# Editing a minibinder against an Emiliania huxleyi leucine-rich repeat protein

The target was a leucine-rich repeat domain-containing protein from Emiliania huxleyi.

Target sequence: MFRYFFGPEKPPPPPIDPKPWDGNHRLVEVPDGTTHIPRVAFYSKACLQEVTLPSSLVYVGSSSFANCSGLRSITIPDGCSVGKYAFQHCDIRSIVLPAGLKEIRSGTFCGCYRLRKIRLPASLERIQQSAFLWCHDLNHIRLPDGLISIGRSAFAYNNKL

Starting minibinder sequence: DSEEFSKLMVNGPNKLIKFLKKRKISELVFDEKYIKLYRKGSKKPAAVYSKKYLKKAEKKAEQ

Co-folded model of the target and the binder:
């Protein structure tokens, strides 16, 4: 029994086929059957304005939409996990978080200057470090009953000028 | 105390949530000058804290 409780699974492999993140498009529909948006996939795609994510998606990689300065809204499918800094410095004004999400990871919405409100799913237990850092327009947040952790500076620099 | 609350907002990963749960806070409202804390179903804030010290605490936490 040398491996009792030991051995967390390796992360899923990144997709190997050519994907829409190989281009520079204003509108992207991620193909049905895609399970993973890899780390940094749409990093700094400033022309990106709209993304449609398929219901098959289970992972939005770390920083995958970071600095998508034209991206204003996105719906994350249920059952999908979201990596650190996934939407850092996006122009997000509206986001739908997946039901069943347990945590908002470090920096996920850091620098989303236009995010005014966000509905946190009832399942949420953790808001990690800097998750809403520099969300200047954020003026209201309802804390789910099951929330047990709020990380360092999670709501810092929430400053409506 | 607004300065102490500002430190909770930027420091220590579990201190803020413990503070809020002890006071049964379910909602944070941010306006220009204040952070208002509400209990579930209450129209009146349970506490109001000035943002005056928050910028100082935020800059220190960046370092």
């Amino acid at each position: 029994m040398f491996r009792y409780f030991f051995g967390p699974e390796k992360p899923p492999p990144p997709p190997i086929d050519p994907k829409p993140w190989d281009g520079n498009h204003r509108l992207v529909e991620v193909p049905d059957g895609t399970t993973h948006i890899p780390r940094v996939a749409f990093y700094s795609k400033a022309c990106l304005q709209e993304v449609t994510l398929p219901s098959s998606l289970v992972y939005v990689g770390s920083s995958s939409f970071a600095n998508c300065s034209g991206l204003r809204s996105i719906t994350i499918p249920d059952g999908c996990s979201v990596g650190k800094y996934a939407f850092q410095h996006c122009d997000i004004r509206s986001i739908v978080l997946p039901a069943g999400l347990k945590e908002i990871r470090s920096g996920t919405f850091c620098g989303c200057y236009r995010l005014r409100k966000i509905r946190l799913p009832a399942s949420l237990e953790r808001i990690q470090q800097s998750a809403f850092l520099w969300c200047h327009d954020l003026n209201h947040i309802r804390l789910p009953d099951g929330l047990i952790s709020i990380g360092r500076s999670a709501f810092a620099y929430n400053n409506k000028l | 105390d607004s300065e102490e609350f500002s430190k909770l907002m930027v420091n220590g990963p579990n201190k803020l949530i413990k503070f809020l749960k002890k006071r049964k806070i379910s909602e944070l409202v941010f306006d220009e000058k204040y952070i208002k804390l509400y209990r579930k179903g209450s129209k009146k804030p349970a506490a109001v804290y000035s943002k005056k010290y928050l910028k100082k605490a935020e800059k220190k936490a960046e370092q």

Every structure and binding effect described here was computed rather than measured.

## 1. P13→G and E32→P

With P13→G and E32→P in the binder's loops, predicted binding was better than for the starting design. P13 had only grazed target S149, I150 and G151, whereas G13 formed a backbone hydrogen bond with I150. Glycine has the amide hydrogen and flexibility that proline lacks, which may have allowed this pairing. Position 32 stayed peripheral.

Elsewhere, binder L28 reached target L143 and the backbone of binder F30 bonded to target N159, while binder E27 lost its salt bridge to target R142. Neither edit was tested alone, and both went into the current lead.

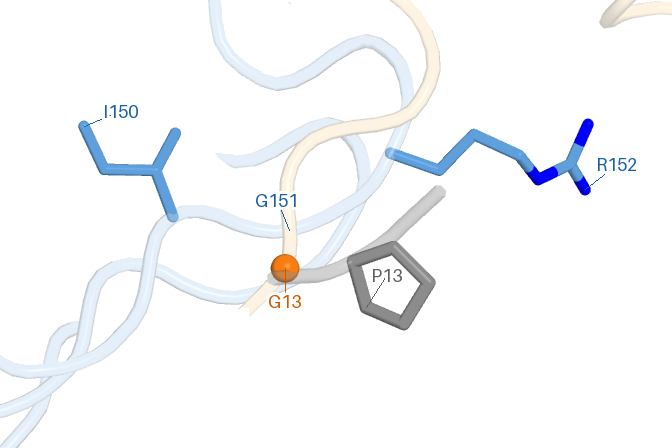
Binder edit P13→G beside target I150, G151 and R152, with the old side chain gray, the new residue orange and the target residues blue. Here and below, any dashes link polar atoms that lie close in one sampled model; the discussion ignores those that don't recur across predictions.

## 2. L28→R and E58→P

For L28→R with E58→P, the prediction was far weaker binding than the current lead, and no reliable bound arrangement emerged. In the lead, L28 on the binder's first strand paired with the backbone of target I141 and nestled against I141 and L143, greasy neighbors for a charged arginine. E58, in the third helix, contacted target A156 and Y157, and proline could have distorted that helix. Either edit might have done the damage, and both were dropped.

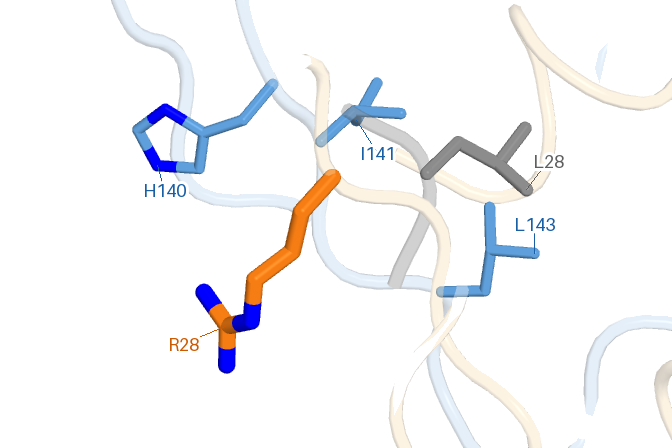
L28→R laid onto the earlier design's pose, with target H140, I141 and L143.

## 3. V10→W, E27→G and F30→M

The candidate carrying V10→W, E27→G and F30→M was predicted to bind far worse. W10, in the first helix, kept its backbone bond to target S153 and added contact with A156. On the first strand, G27 gave up the packing against target R142. M30 retained its backbone pairing with target N139 but lost the phenylalanine's packing against N139, F155 and N159.

Losing the ring and loosening the strand with glycine were both plausible causes, though the bulky tryptophan could not be cleared. The lead stood.

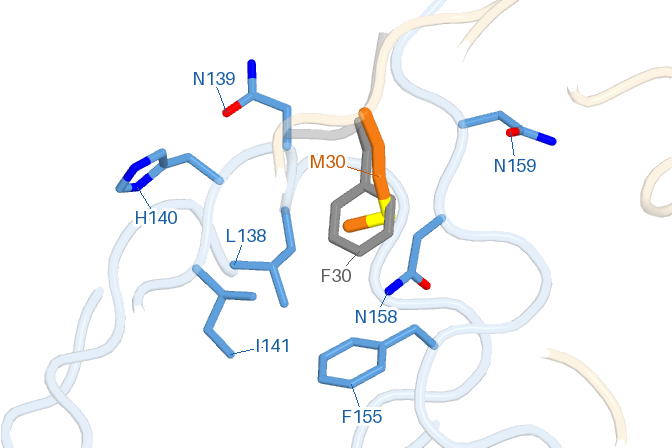
F30→M among target L138, N139, H140, I141, F155, N158 and N159.

## 4. D31→E, K51→Q and A61→R

Predicted binding after D31→E, K51→Q and A61→R remained comparable. Loop residue 31 still only brushed target N159. In the third helix, Q51 bonded to the backbone of target N158 and leaned on N159. R61 gained a hydrogen bond to target S153 but brought its positive charge close to R152, and binder E58 lost its bond to the backbone of target Y157. Gains and costs may have canceled, and none of the edits was kept.

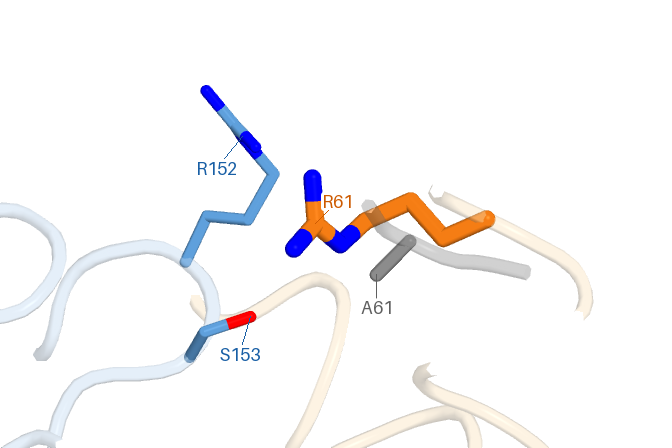
A61→R next to target R152 and S153.

## 5. F30→D

When the binder took on F30→D alone, its modeled engagement with the target was severely impaired. The candidate could not be placed with confidence. F30 had paired with the backbone of target N139 while resting against N139, F155 and N159. Aspartate is short, charged and costly to shield from water, so it probably could not fill the ring's place. This isolated edit marked position 30 as important, and the lead kept phenylalanine.

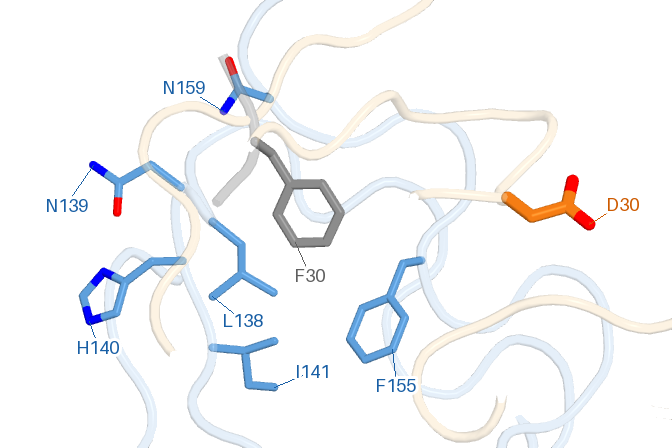
F30→D laid onto the earlier design's pose, with target L138, N139, H140, I141, F155 and N159.

## 6. K40→R

K40→R was evaluated next, and was predicted to bind about as strongly as the current lead. Both lysine and arginine at this loop position put a positive charge near target R142. The swap presumably left any repulsion in place, and it was not adopted.

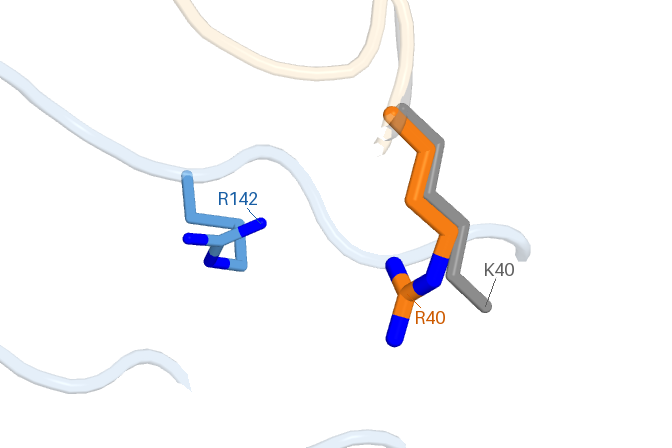
K40→R near target R142.

## 7. N14→E, I17→V and D31→T

Under N14→E, I17→V and D31→T, predicted binding was better. In the second helix, E14 settled against target I148, which asparagine had only skimmed. V17 kept isoleucine's contacts with target L147, I148, S149 and I150, so a smaller branched side chain seemed sufficient for this largely hydrophobic stretch. T31 remained at the fringe of target N159.

The I148 contact was the visible gain, but the credit could not be assigned to one edit. All three entered the current lead.

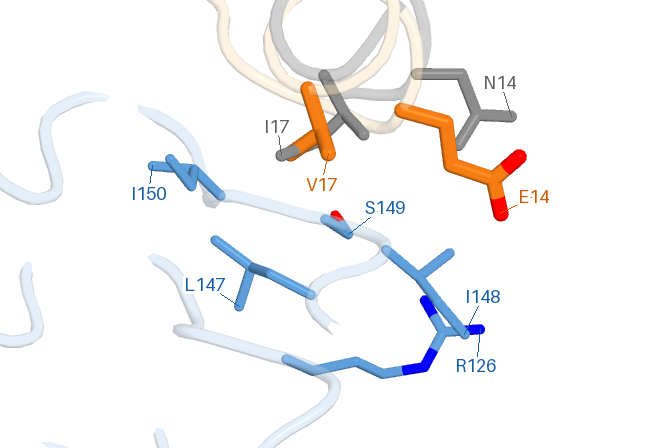
I17→V and N14→E with target R126, L147, I148, S149 and I150.

## 8. T31→N and E62→F

For T31→N with E62→F, predicted binding was essentially unchanged. N31 stayed marginal to target N159. Near the end of the third helix, F62 gave up glutamate's hydrogen bond to target Y157 but still lay against that ring and also reached L133. The backbone of binder A61 lost its bond to target R152. Extra hydrophobic contact may have offset the polar losses, and the lead stayed as it was.

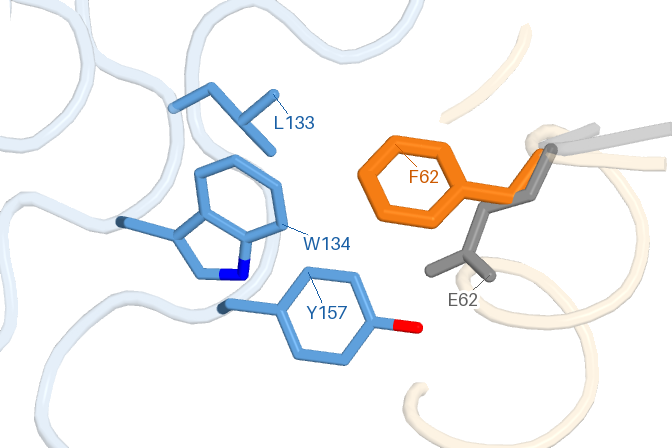
E62→F with target L133, W134 and Y157.

## 9. V17→L, S26→T and A61→Q

The V17→L, S26→T and A61→Q candidate was predicted to bind far worse. L17 touched the same target stretch as valine, and T26 preserved the first strand's backbone pairing with target L143. Q61 traded a backbone bond to target R152 for packing there and a hydrogen bond to S153.

However, binder E14 lost its hold on target I148, as did binder L28 on target L143. Added bulk may have shifted the fit, although these contacts did not fully explain so large a drop. The edits were discarded.

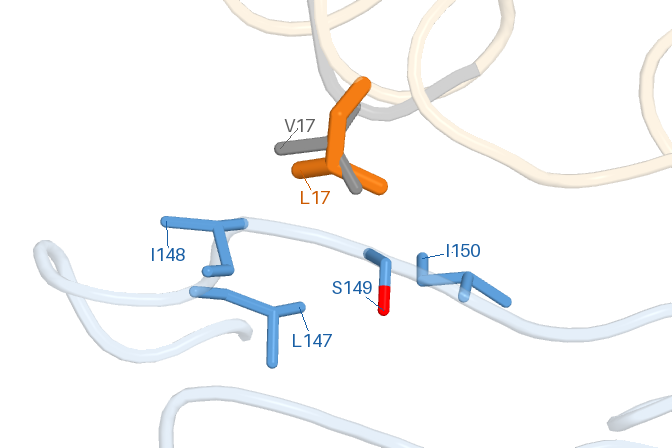
V17→L beside target L147, I148, S149 and I150.

## 10. V29→A

Modeled binding after V29→A remained comparable. Although it sat between L28 and F30 on the first strand, residue 29 hardly met target N139 and H140 in either form. Side chains alternate sides along a strand, which likely explained this tolerance. The lead retained valine.

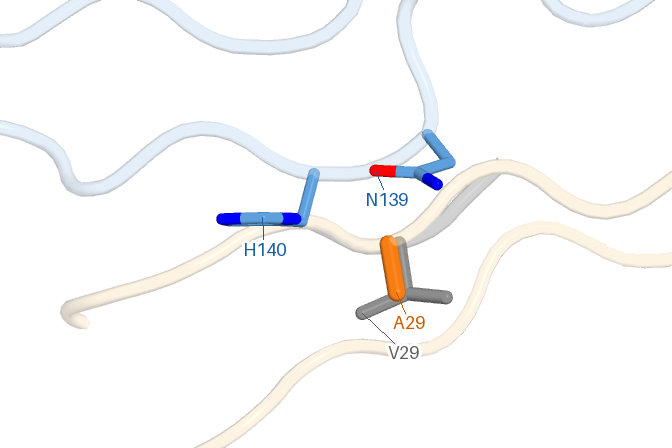
V29→A near target N139 and H140.

## 11. V17→I, K21→R and E62→K

With V17→I, K21→R and E62→K, the binder's engagement was expected to be impaired. I17 covered the same target residues as valine, but binder E14 again lost its packing with target I148, hinting that a larger residue 17 disturbed it. R21, also in the second helix, kept lysine's bonds to the backbone of target D145 and L147, added one to P144 and rested against D145.

K62 made no lasting contact, giving up both the hydrogen bond and the packing with target Y157. These losses may have outweighed arginine's gains, and nothing was carried forward.

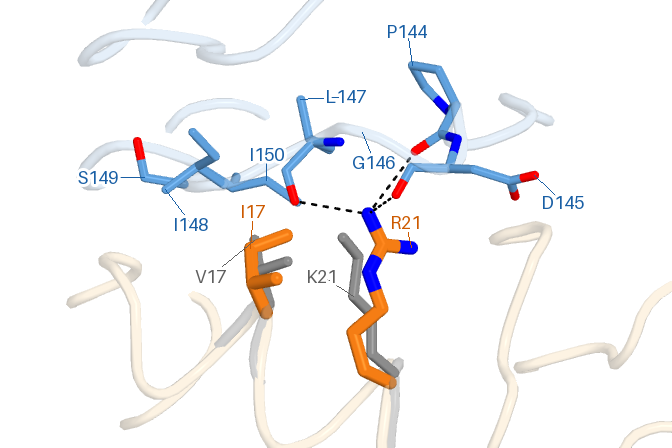
V17→I and K21→R along target residues P144 through I150.

## 12. E14→R and V29→A

Evaluated together, E14→R and V29→A gave predicted binding about as strong as the current lead's. R14 lay against target I148 as glutamate had, and A29 remained only loosely near target N139 and H140. Tolerance of a charge reversal suggested that reach mattered more than charge at position 14. Neither edit was kept.

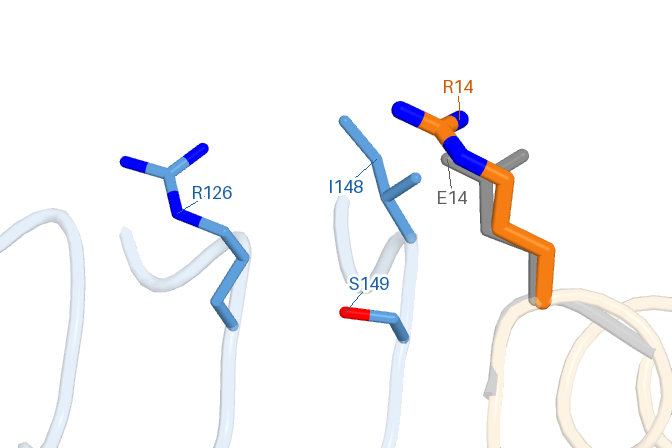
E14→R with target R126, I148 and S149.

## 13. K40→R

Under K40→R, now tried on the newer lead, predicted binding was largely unaffected. Here K40 had no persistent target contact, while R40 formed a salt bridge with target D145. Exposed charge pairs often gain little over contact with water, which may have applied here. Lysine stayed.

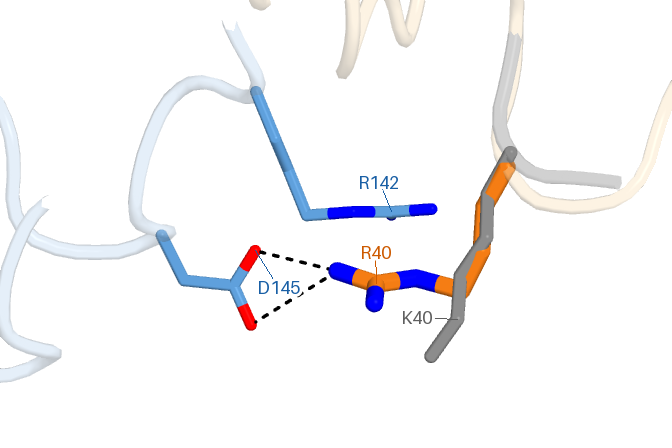
K40→R with target R142 and D145.

## 14. G12→Y, E27→N and E62→A

For G12→Y, E27→N and E62→A, the prediction was far weaker binding. Y12 spread across target residues I150 through A154, where the loop glycine had made little contact. N27 stayed against target R142 and added packing and a hydrogen bond with H140, but lacked glutamate's negative charge. Binder K40 also came close to the like-charged target R142, and A62 let go of target Y157.

Loop strain, poorer charge balance and the lost Y157 contact were all possible causes. The candidate was set aside despite its new contacts.

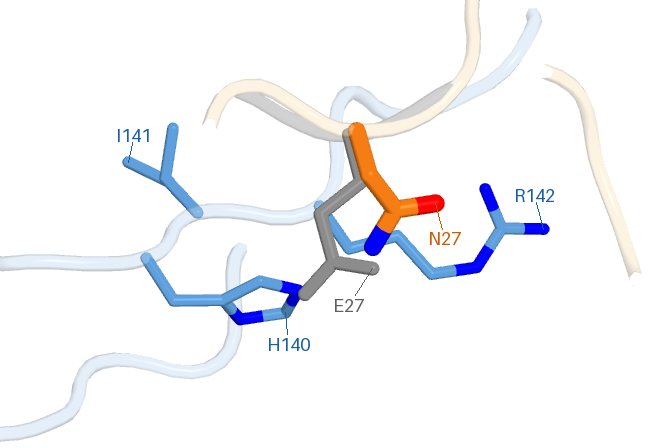
E27→N beside target H140, I141 and R142.

## 15. K51→V

The K51→V candidate was predicted to bind better. Lysine in the third helix had only brushed target N158 and N159, whereas valine sat against N159. Binder F30 also gained packing with that target residue, the backbone of binder T31 bonded to it, and binder P32 met target K160.

A compact, uncharged side chain may have let this target loop settle closer. Glutamine had also reached N159 in candidate 4, without a net gain, but alongside other edits. K51→V joined the current lead.

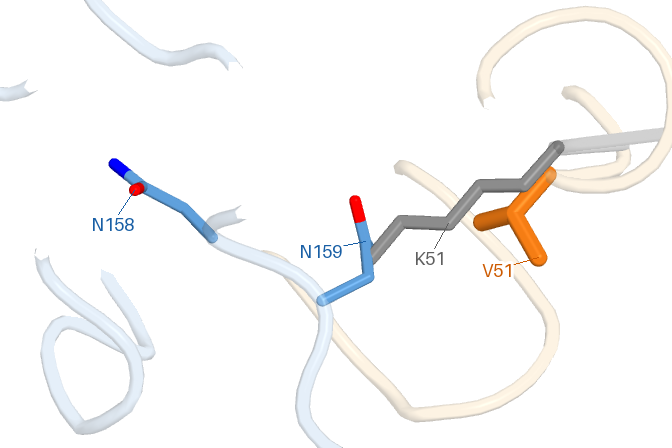
K51→V next to target N158 and N159.

## 16. E58→A

Predicted binding after E58→A deteriorated. Alanine still touched target Y157 but lost the contact with A156 and the hydrogen bond to the Y157 backbone. Binder F30 gained packing with target I141 while losing it with N159, and binder P32 slipped off target K160. Glutamate's length and polar tip apparently helped seat this region, so the lead kept E58.

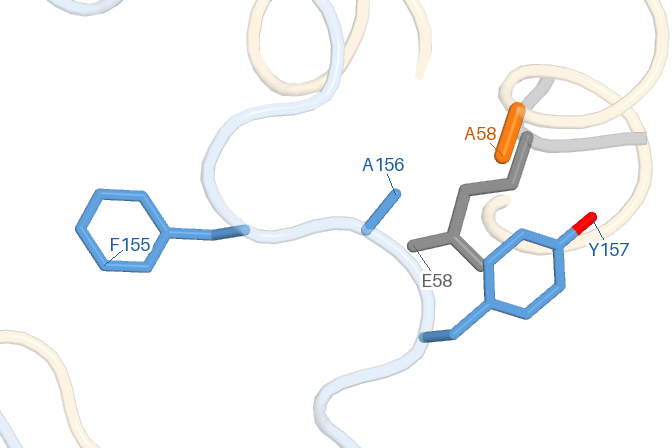
E58→A with target F155, A156 and Y157.

## 17. K21→Y and F30→V

When the binder took on K21→Y and F30→V, its computed engagement was severely impaired, with no trustworthy placement on the target. Tyrosine probably could not reproduce lysine's bonds to the backbone of target D145 and L147. Valine likely fell short of the surface that F30 covered across target N139, F155, N158 and N159. That fitted the earlier results at position 30, though the two edits were not separated. Both were rejected.

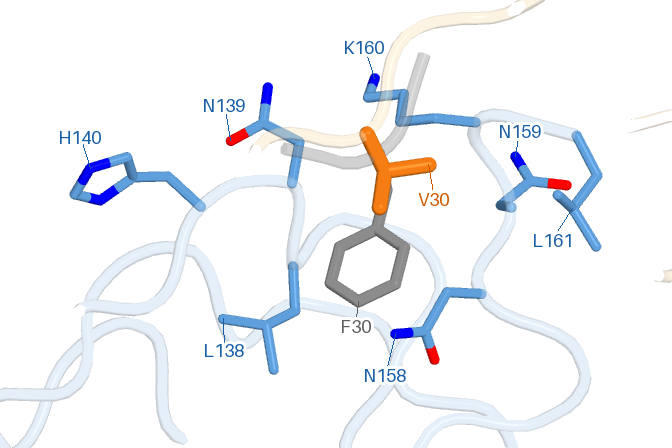
F30→V with target L138, N139, H140 and N158 through L161.

## The final design and what the target favored

Candidate 15 was the overall best and was predicted to bind far better than the start. It carried P13→G, N14→E, I17→V, D31→T, E32→P and K51→V, and its interface was modeled with confidence.

Final sequence: DSEEFSKLMVNGGEKLVKFLKKRKISELVFTPKYIKLYRKGSKKPAAVYSVKYLKKAEKKAEQ

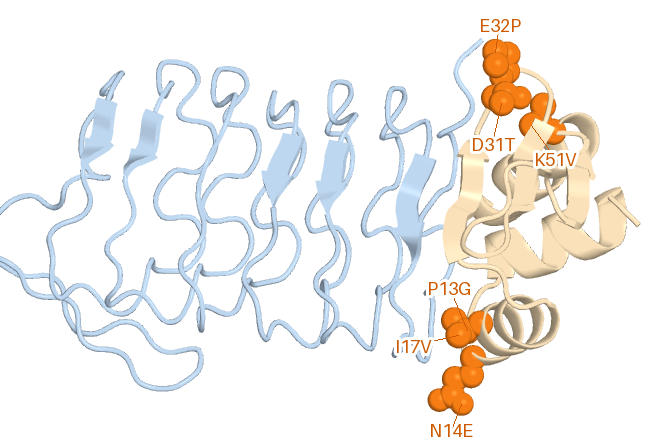
The whole final complex, with the target pale blue, the binder pale orange and side chains that differ from the start as orange spheres.

The predictions favored a binder strand pairing through S26, L28 and F30 with the backbone of target L143, I141 and N139. It did best with hydrophobic leucine at 28, an aromatic ring at 30 and glutamate at 27 facing target R142.

Along target D145 to S153, they favored backbone bonds from binder V10 and G13, a long side chain of either charge at 14, compact valine at 17 and lysine at 21 bonding to the target backbone. Against target A156 to N159, they favored valine at binder position 51, glutamate at 58 and a residue at 62 that stayed on target Y157, as glutamate and phenylalanine did. The edits tried at binder positions 29 and 40 made little difference.

The clearest things to avoid for predicted binding were aspartate at 30 and alanine at 58. Combined edits also cautioned, less directly, against other nonaromatic residues at 30, charge at 28, proline at 58, loss of glutamate at 27, lysine or alanine at 62, tyrosine at 21 and extra bulk at 12 or 17.